Mutations in a minibinder for an R3H domain protein

The target was an R3H domain protein from Candidatus Woesebacteria.

Target sequence: MTEEKVTVKLENFLEEYFKLIELEVTFNVVEEVEVVKVNLKTDGDVAGLLIGAKGKNIYSFQRLLNIIFNREEGQKNIVVNVDDWREKEEDRLEELARKTADHVKETGQPQNLYNLSASQRRIIHTFLAEFEGIKTESQGEGDERFLVVSAS

Starting binder sequence: MSKEEEVKEEVYDILQEYVEKGELPSEGLQEAIFRITLLIFRILGKPSRKSKKMILKVPDFIADFLEEALSQ

A model of the two together, with the target as the first chain:
Amino acid sequence: MTEEKVTVKLENFLEEYFKLIELEVTFNVVEEVEVVKVNLKTDGDVAGLLIGAKGKNIYSFQRLLNIIFNREEGQKNIVVNVDDWREKEEDRLEELARKTADHVKETGQPQNLYNLSASQRRIIHTFLAEFEGIKTESQGEGDERFLVVSAS
Amino acid sequence: MSKEEEVKEEVYDILQEYVEKGELPSEGLQEAIFRITLLIFRILGKPSRKSKKMILKVPDFIADFLEEALSQ
């Protein structure tokens, strides 16, 4: 019995899923060295629906695809993007991080960043790791974790 | 009860059926997703921006369910 490639299984699921929900979404699935990329292309109104507030929908969809299709050891993680949203989101988070760090340097007062996912906190933490006089620390538990940006 | 909470409860009811069959999170999940989608259209009427917005939250509801079921 020949086992189907995960990319083919993904393509079949995505075709049926977007047809069922009647969204006009163009997609491709590309296996890369470290991940399987699912690239979604659509117009701005549909893109906003797919992304959701603070990316909740796109992250949850990505998580769902991994639950369905990334079940065996050695299988690559599946990453979902809509147009260039992840790149734009990273830029937004780095801008937030820089403004927060500047404020901390000017005032000496710690600043807390709430309502961030673990991935978003990591982006800010990694970006600020190269800033002199700034440290970051996650605090809180579970979904209520937040990032503290402070002078060091 | 908000419409979102009603949909979430219906999603959980369907997912519980598949848990009781022993089909989650594996072979039953894809079928459950398609069935949930059809149910949401039935509840909210024909495909619309509102019903599509709700359907795109279903992955989050499923993740919440699976997380809760695993936290025994």

Nothing was tested at the bench: all structures and effects on binding are computed predictions.

1. The binder mutations K57A and D60E left computed binding about the same, and the starting design remained the current lead. Position 57 only grazed target N57, whether as lysine or alanine. The longer E60 kept the salt bridge to target K56 but lost the hydrogen bond to target S60, while binder S26 gained contact with target R71. These small changes may have offset one another.

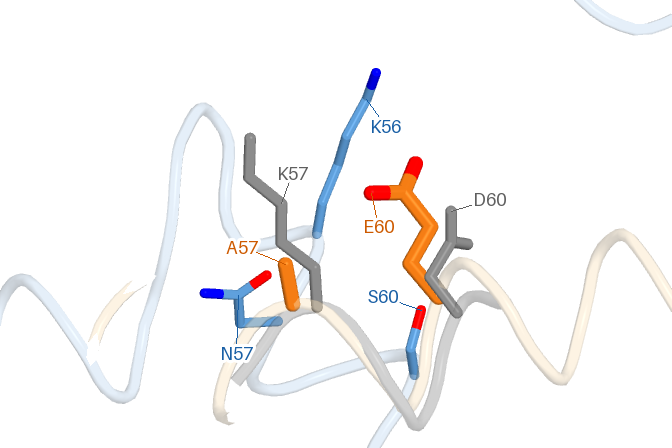
Binder mutations D60E and K57A near target K56, N57 and S60, with old side chains gray, new ones orange and target residues blue. Each close-up shows one of several predicted models, with close polar atoms joined by dashes; the text follows the consensus of the predictions, so the two can differ.

2. With T37I and I62R, the design was predicted to bind far more weakly and was dropped. Binder T37 had rested against target L20, and binder I62 against target L64, but the variant could not be placed reliably on the target. A charged arginine facing a leucine was a plausible cause, although the two mutations were not separated.

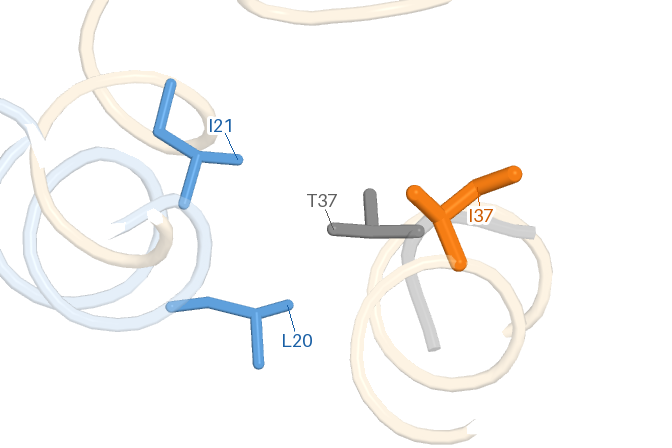
T37I beside target L20 and I21, with the variant laid onto the earlier design's pose.

3. F34L with A63L was computed to be favorable, and this design became the current lead. In the binder's second helix, L34 still met target E16 and L20 but no longer reached F13 and Y17. In its third helix, L63 touched target S60 as well as R63. Binder P25, L29 and Q30 also gained contacts with target I67, L64 and I68, respectively. This added packing may have outweighed the loss of the aromatic ring.

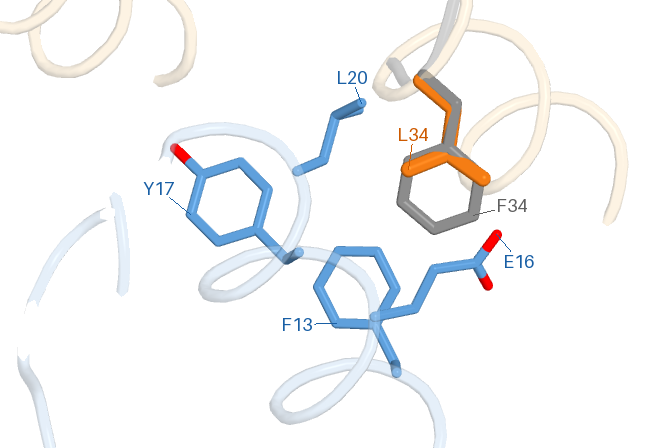
F34L among target F13, E16, Y17 and L20.

4. Computed binding went down sharply with L38D and L56A, which were discarded. Binder L38 had covered target L20, while binder L56 had nestled among target L23, L49 and L50. No dependable binding mode emerged for the variant. Aspartate brings a charge to a nonpolar surface and alanine removes most of a leucine's bulk, so either could have been responsible.

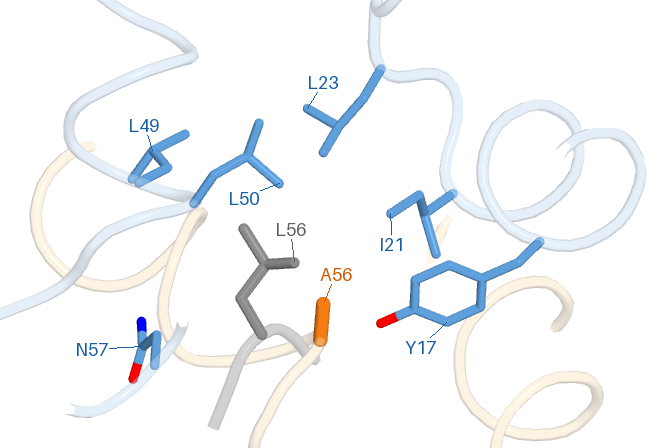
L56A near target L23, L49 and L50, with the variant laid onto the earlier design's pose.

5. The design carrying L34R, K53M and L63K was expected to be a weaker binder and was not kept. Binder R34 formed a salt bridge with target E16 and still touched L20. However, binder M53 only brushed target L49, where the lysine had made firm contact, and binder Q30 lost target F69. Binder K63 gave up target S60 and lay against target R63. Those like charges and the thinner packing may have cost more than the salt bridge returned.

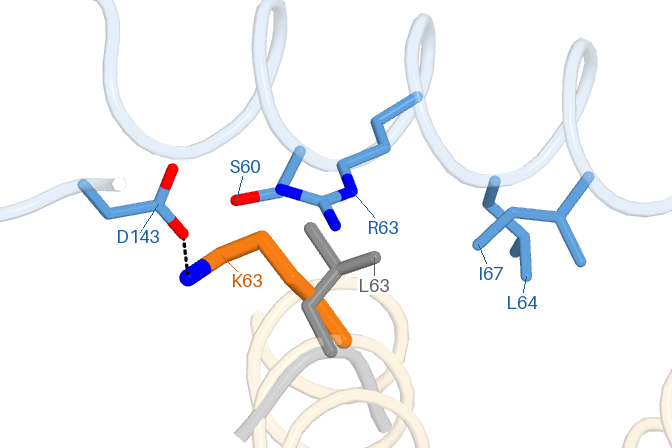
L63K near target S60, R63, L64 and I67.

6. L29I and P59S together were computed to be strongly unfavorable, so the current lead stood. Binder L29 had lain against target L64 and I68, and the ring of binder P59 against target S60, F61 and L64. The variant's position on the target was uncertain. Serine offers little nonpolar surface, and isoleucine branches closer to the backbone than leucine, so both may have disturbed the fit around target L64.

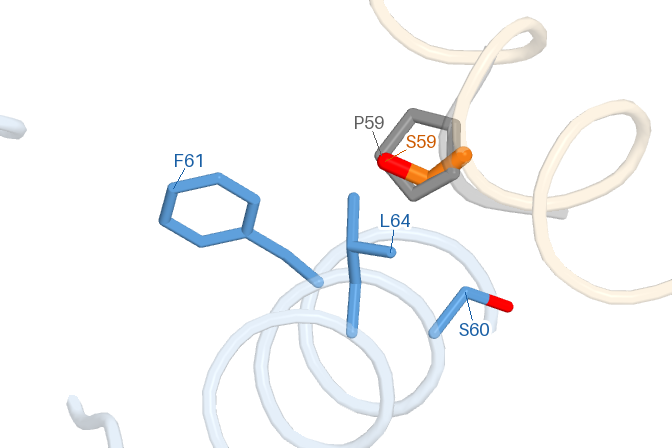
P59S beside target S60, F61 and L64.

7. After P47H and I55F, the binder was predicted to bind much more weakly, and the pair was rejected. The loop residue P47 had touched target E22, whereas H47 found no consistent partner. Binder F55 still met target I21, but the whole binder shifted. Its L29 exchanged target L64 for I67, its P25 lost target I67, and its I33 lost target Y17. The ring may have been too bulky for the space isoleucine had filled, though the loop mutation could also have contributed.

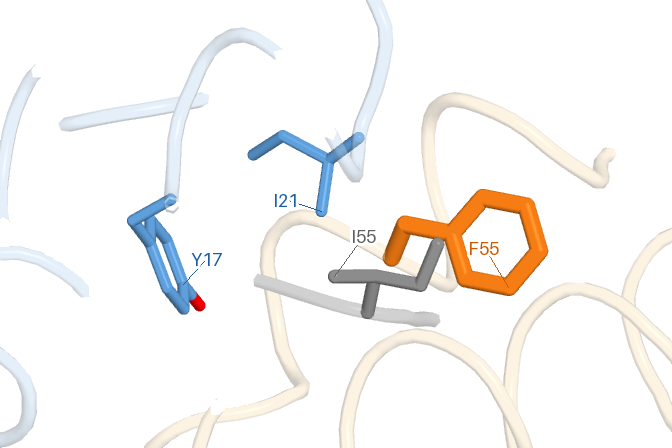
I55F beside target Y17 and I21.

8. S26I with E67N lowered computed binding, and neither was carried forward. Binder I26 made fuller contact with target R71 than the serine had. Binder N67, however, lost the glutamate's salt bridge to target R63 and had no lasting contact in its place. Binder P25 and Q30 also lost target I67 and F69, respectively. The extra packing at position 26 apparently did not make up for these losses.

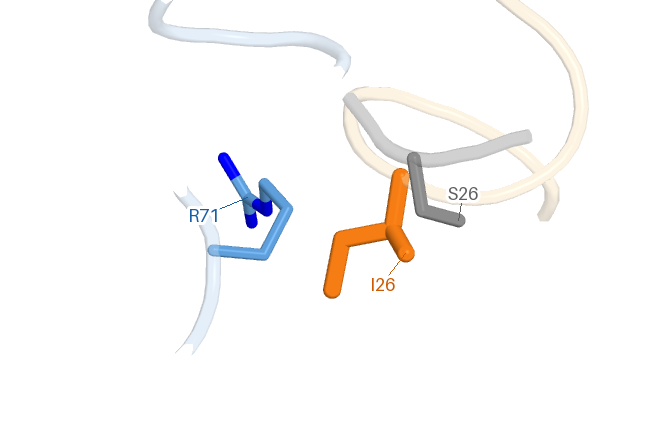
S26I beside target R71.

9. The combination of I33V, I55S and D60N was expected to give a far weaker binder and was set aside. Binder I33 had contacted target F13, Y17 and L64, and binder I55 had covered target I21. Binder D60 had made a salt bridge to target K56 and a hydrogen bond to target S60. The variant gave no trustworthy complex. It trimmed nonpolar side chains and removed a complementary charge at once, leaving the share of each mutation unknown.

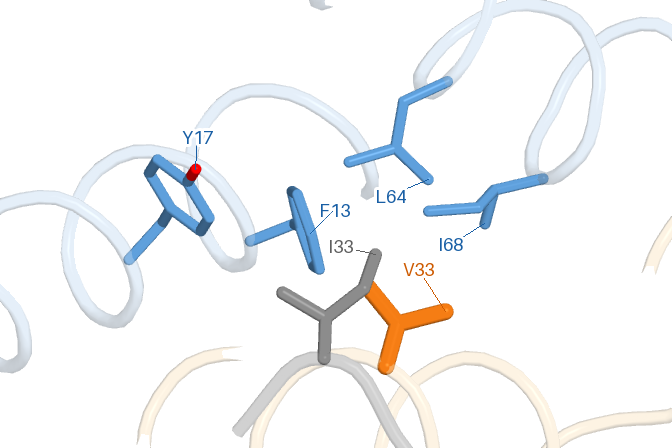
I33V among target F13, Y17, L64 and I68.

10. Q30F and L63Y were computed to be highly unfavorable, and the current lead was retained. Binder Q30 had lain along target I68 and F69, and binder L63 along target S60 and R63. With large aromatic rings at both positions, no convincing docked arrangement was found. Crowding was one possible explanation, since even a nonpolar surface needs room to accept a ring.

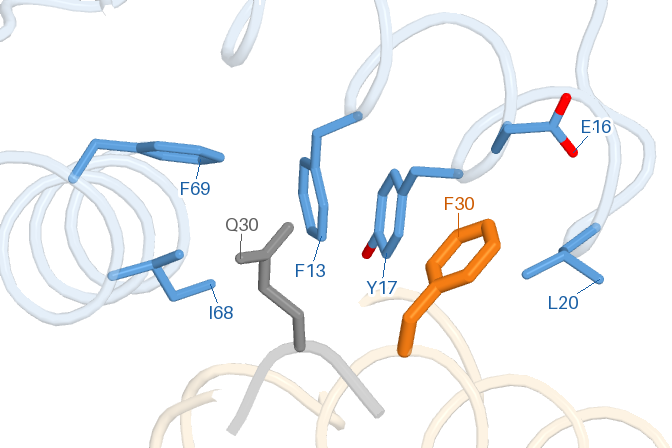
Q30F near target F13, Y17, I68 and F69.

11. Computed binding fell steeply with P47M and L56S, and the design was abandoned. Binder P47 had met target E22, and binder L56 had filled the patch formed by target L23, L49 and L50. The variant's placement was unreliable. As in design 4, a small side chain had replaced L56, suggesting that the patch needed filling, although losing proline could also have loosened the binder's loop.

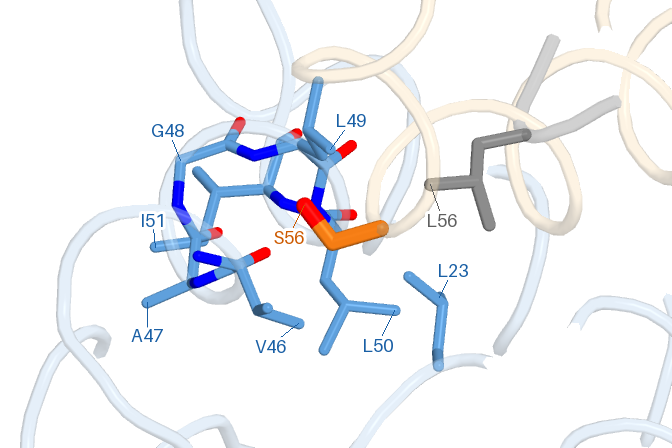
L56S near target L23, L49 and L50, with the variant laid onto the earlier design's pose.

12. The design with Q30V and I33W was predicted to bind far more weakly and went no further. Binder Q30 had reached target I68 and F69, while binder I33 had sat among target F13, Y17 and L64. How the variant would dock remained unclear. Tryptophan was probably too large for that enclosed site, and the shorter valine may not have reached the glutamine's partners.

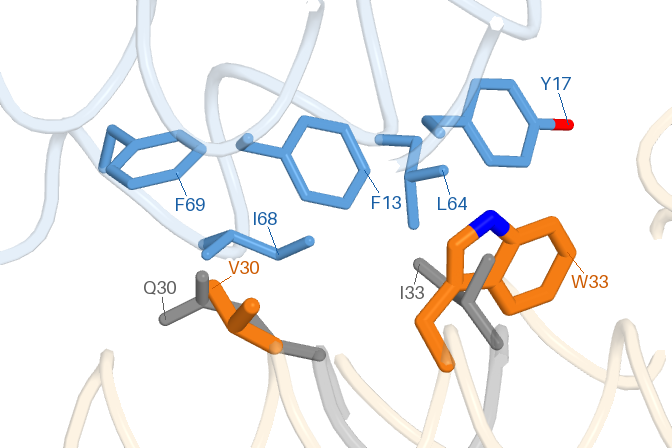
I33W and Q30V near target F13, Y17, L64, I68 and F69.

13. With P25D and T37I, computed binding went up, and the design became the current lead. Binder I37 touched target Y17, L20 and I21, where threonine had reached only L20, so replacing a hydroxyl with hydrocarbon seemed to suit this surface. Binder D25 gave up the proline's contact with target I67 and only skimmed R71, but neighboring binder S26 gained a hydrogen bond to the backbone of target I68. Binder L29 lost target L64, and binder D60 lost its hydrogen bond to target S60. Since T37I was tolerated here, I62R became the likelier cause of the outcome in design 2.

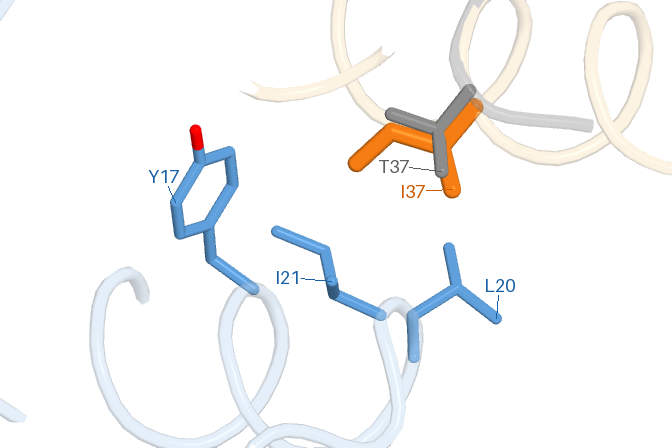
T37I against target Y17, L20 and I21.

14. L34I, L38M and L63E were together computed to be unfavorable and were not adopted. Binder I34 kept the leucine's contacts with target E16 and L20, but binder M38 no longer held target L20. Binder E63 formed a salt bridge with target R63, and binder D60 regained its hydrogen bond to target S60. Meanwhile, binder F41 lost target I21 and binder L56 lost target L23. As in design 5, a new salt bridge did not appear to compensate for poorer packing.

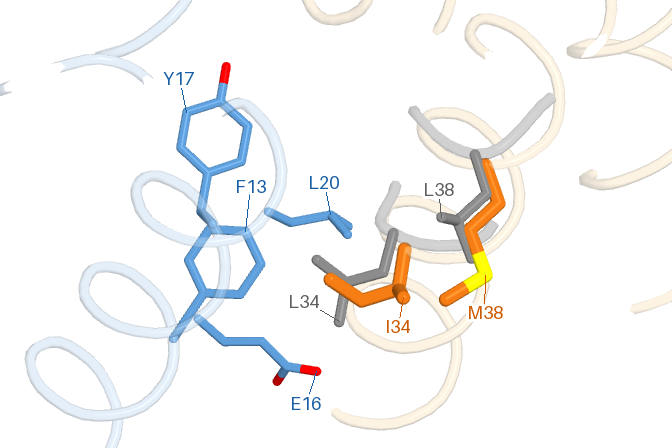
L34I and L38M near target F13, E16, Y17 and L20.

15. The pair L38I and I55Y was expected to make a much weaker binder, leaving the current lead in place. Binder L38 and I55 had covered the adjacent target residues L20 and I21, and the variant settled into no reliable position. Neither mutation was isolated, but with designs 7 and 9 the result suggested that position 55 suited a medium aliphatic side chain better than a ring or a small polar group.

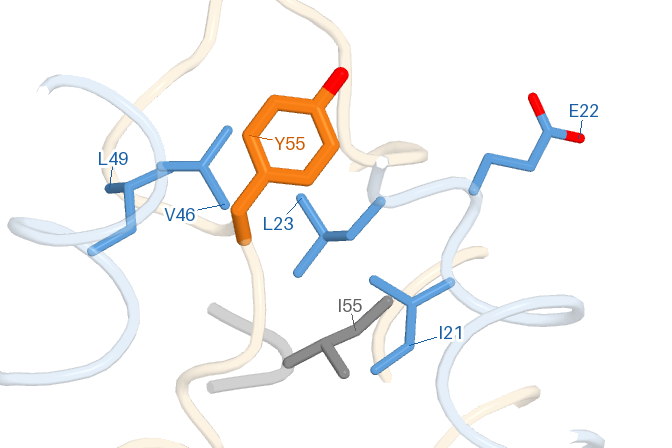
I55Y near target I21, E22 and L23, with the variant laid onto the earlier design's pose.

16. With I33V, L34F and L63A, the design was predicted to bind more tightly and became the current lead. Binder V33 kept the contacts with target F13, Y17 and L64, while the restored F34 again reached target F13 and Y17 as well as E16 and L20. Binder A63 touched only target R63. Binder D60 hydrogen-bonded to target S60 and added a salt bridge to target R63. Reversing the mutations of design 3 thus accompanied a gain, perhaps because the phenylalanine fitted better beside binder V33 and I37. The result also suggested that I33V had not been the main problem in design 9.

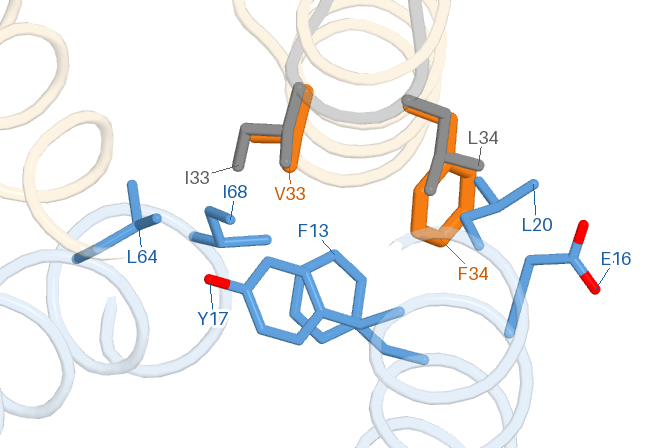
L34F and I33V among target F13, E16, Y17, L20, L64 and I68.

17. P47I, K53N and L56D reduced computed binding and were not retained. Binder I47 made only glancing contact with target I21 and E22, and binder N53 lost target L49. Binder D56 left target L23, L49 and L50 and instead hydrogen-bonded to target N57. Binder R49 lost its salt bridge to target D45, and binder K52 lost its hydrogen bond to the backbone of target E22. Binder K46 did gain a salt bridge to target E22, and binder L29 a contact with target R71. The new contacts may have softened the loss of the leucine without replacing it.

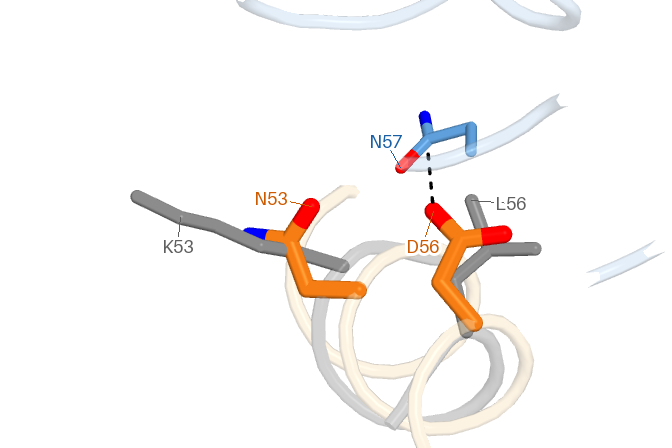
L56D and K53N near target N57, with the old binder laid onto the new pose.

Design 16 was the best overall. It differed from the start by P25D, I33V and T37I, had a confidently modelled interface, and was expected to be a far stronger binder than the starting design.

Final binder sequence: MSKEEEVKEEVYDILQEYVEKGELDSEGLQEAVFRIILLIFRILGKPSRKSKKMILKVPDFIADFLEEALSQ

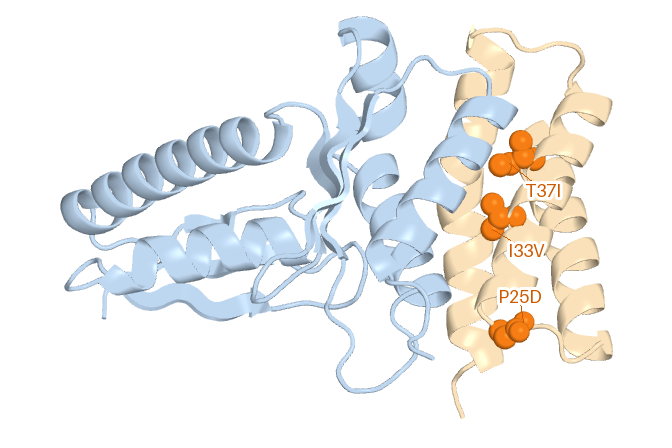
The final complex, with the target pale blue, the binder pale orange and side chains that differ from the start shown as orange spheres.

The predictions favored close nonpolar packing from the binder's second and third helices. In the second helix, V33, F34 and I37 covered target F13, Y17, L20, I21 and L64, supported by binder L38 and F41. Position 33 accepted valine or isoleucine, and position 34 phenylalanine or leucine, depending on context. Binder L29 and Q30 covered target I68. In the third helix, the favored residues were I55 against target I21, L56 against target L23, L49 and L50, and P59 and I62 against target L64. Alanine or leucine served at position 63.

Around this core, the predictions favored keeping acidic binder residues, notably D60 and E67, near target K56 and R63. They also favored binder R49 near target D45, and hydrogen bonds from binder S26 and K52 to the target backbone.

Mutations were always made in groups, so the cautions are inferences. The predictions disfavored designs with large rings at binder positions 30, 33, 55 or 63, small or polar residues at 55, 56 or 59, charges at 38 or 62, or replacements for P47. They also disfavored gaining a salt bridge at the expense of nonpolar packing.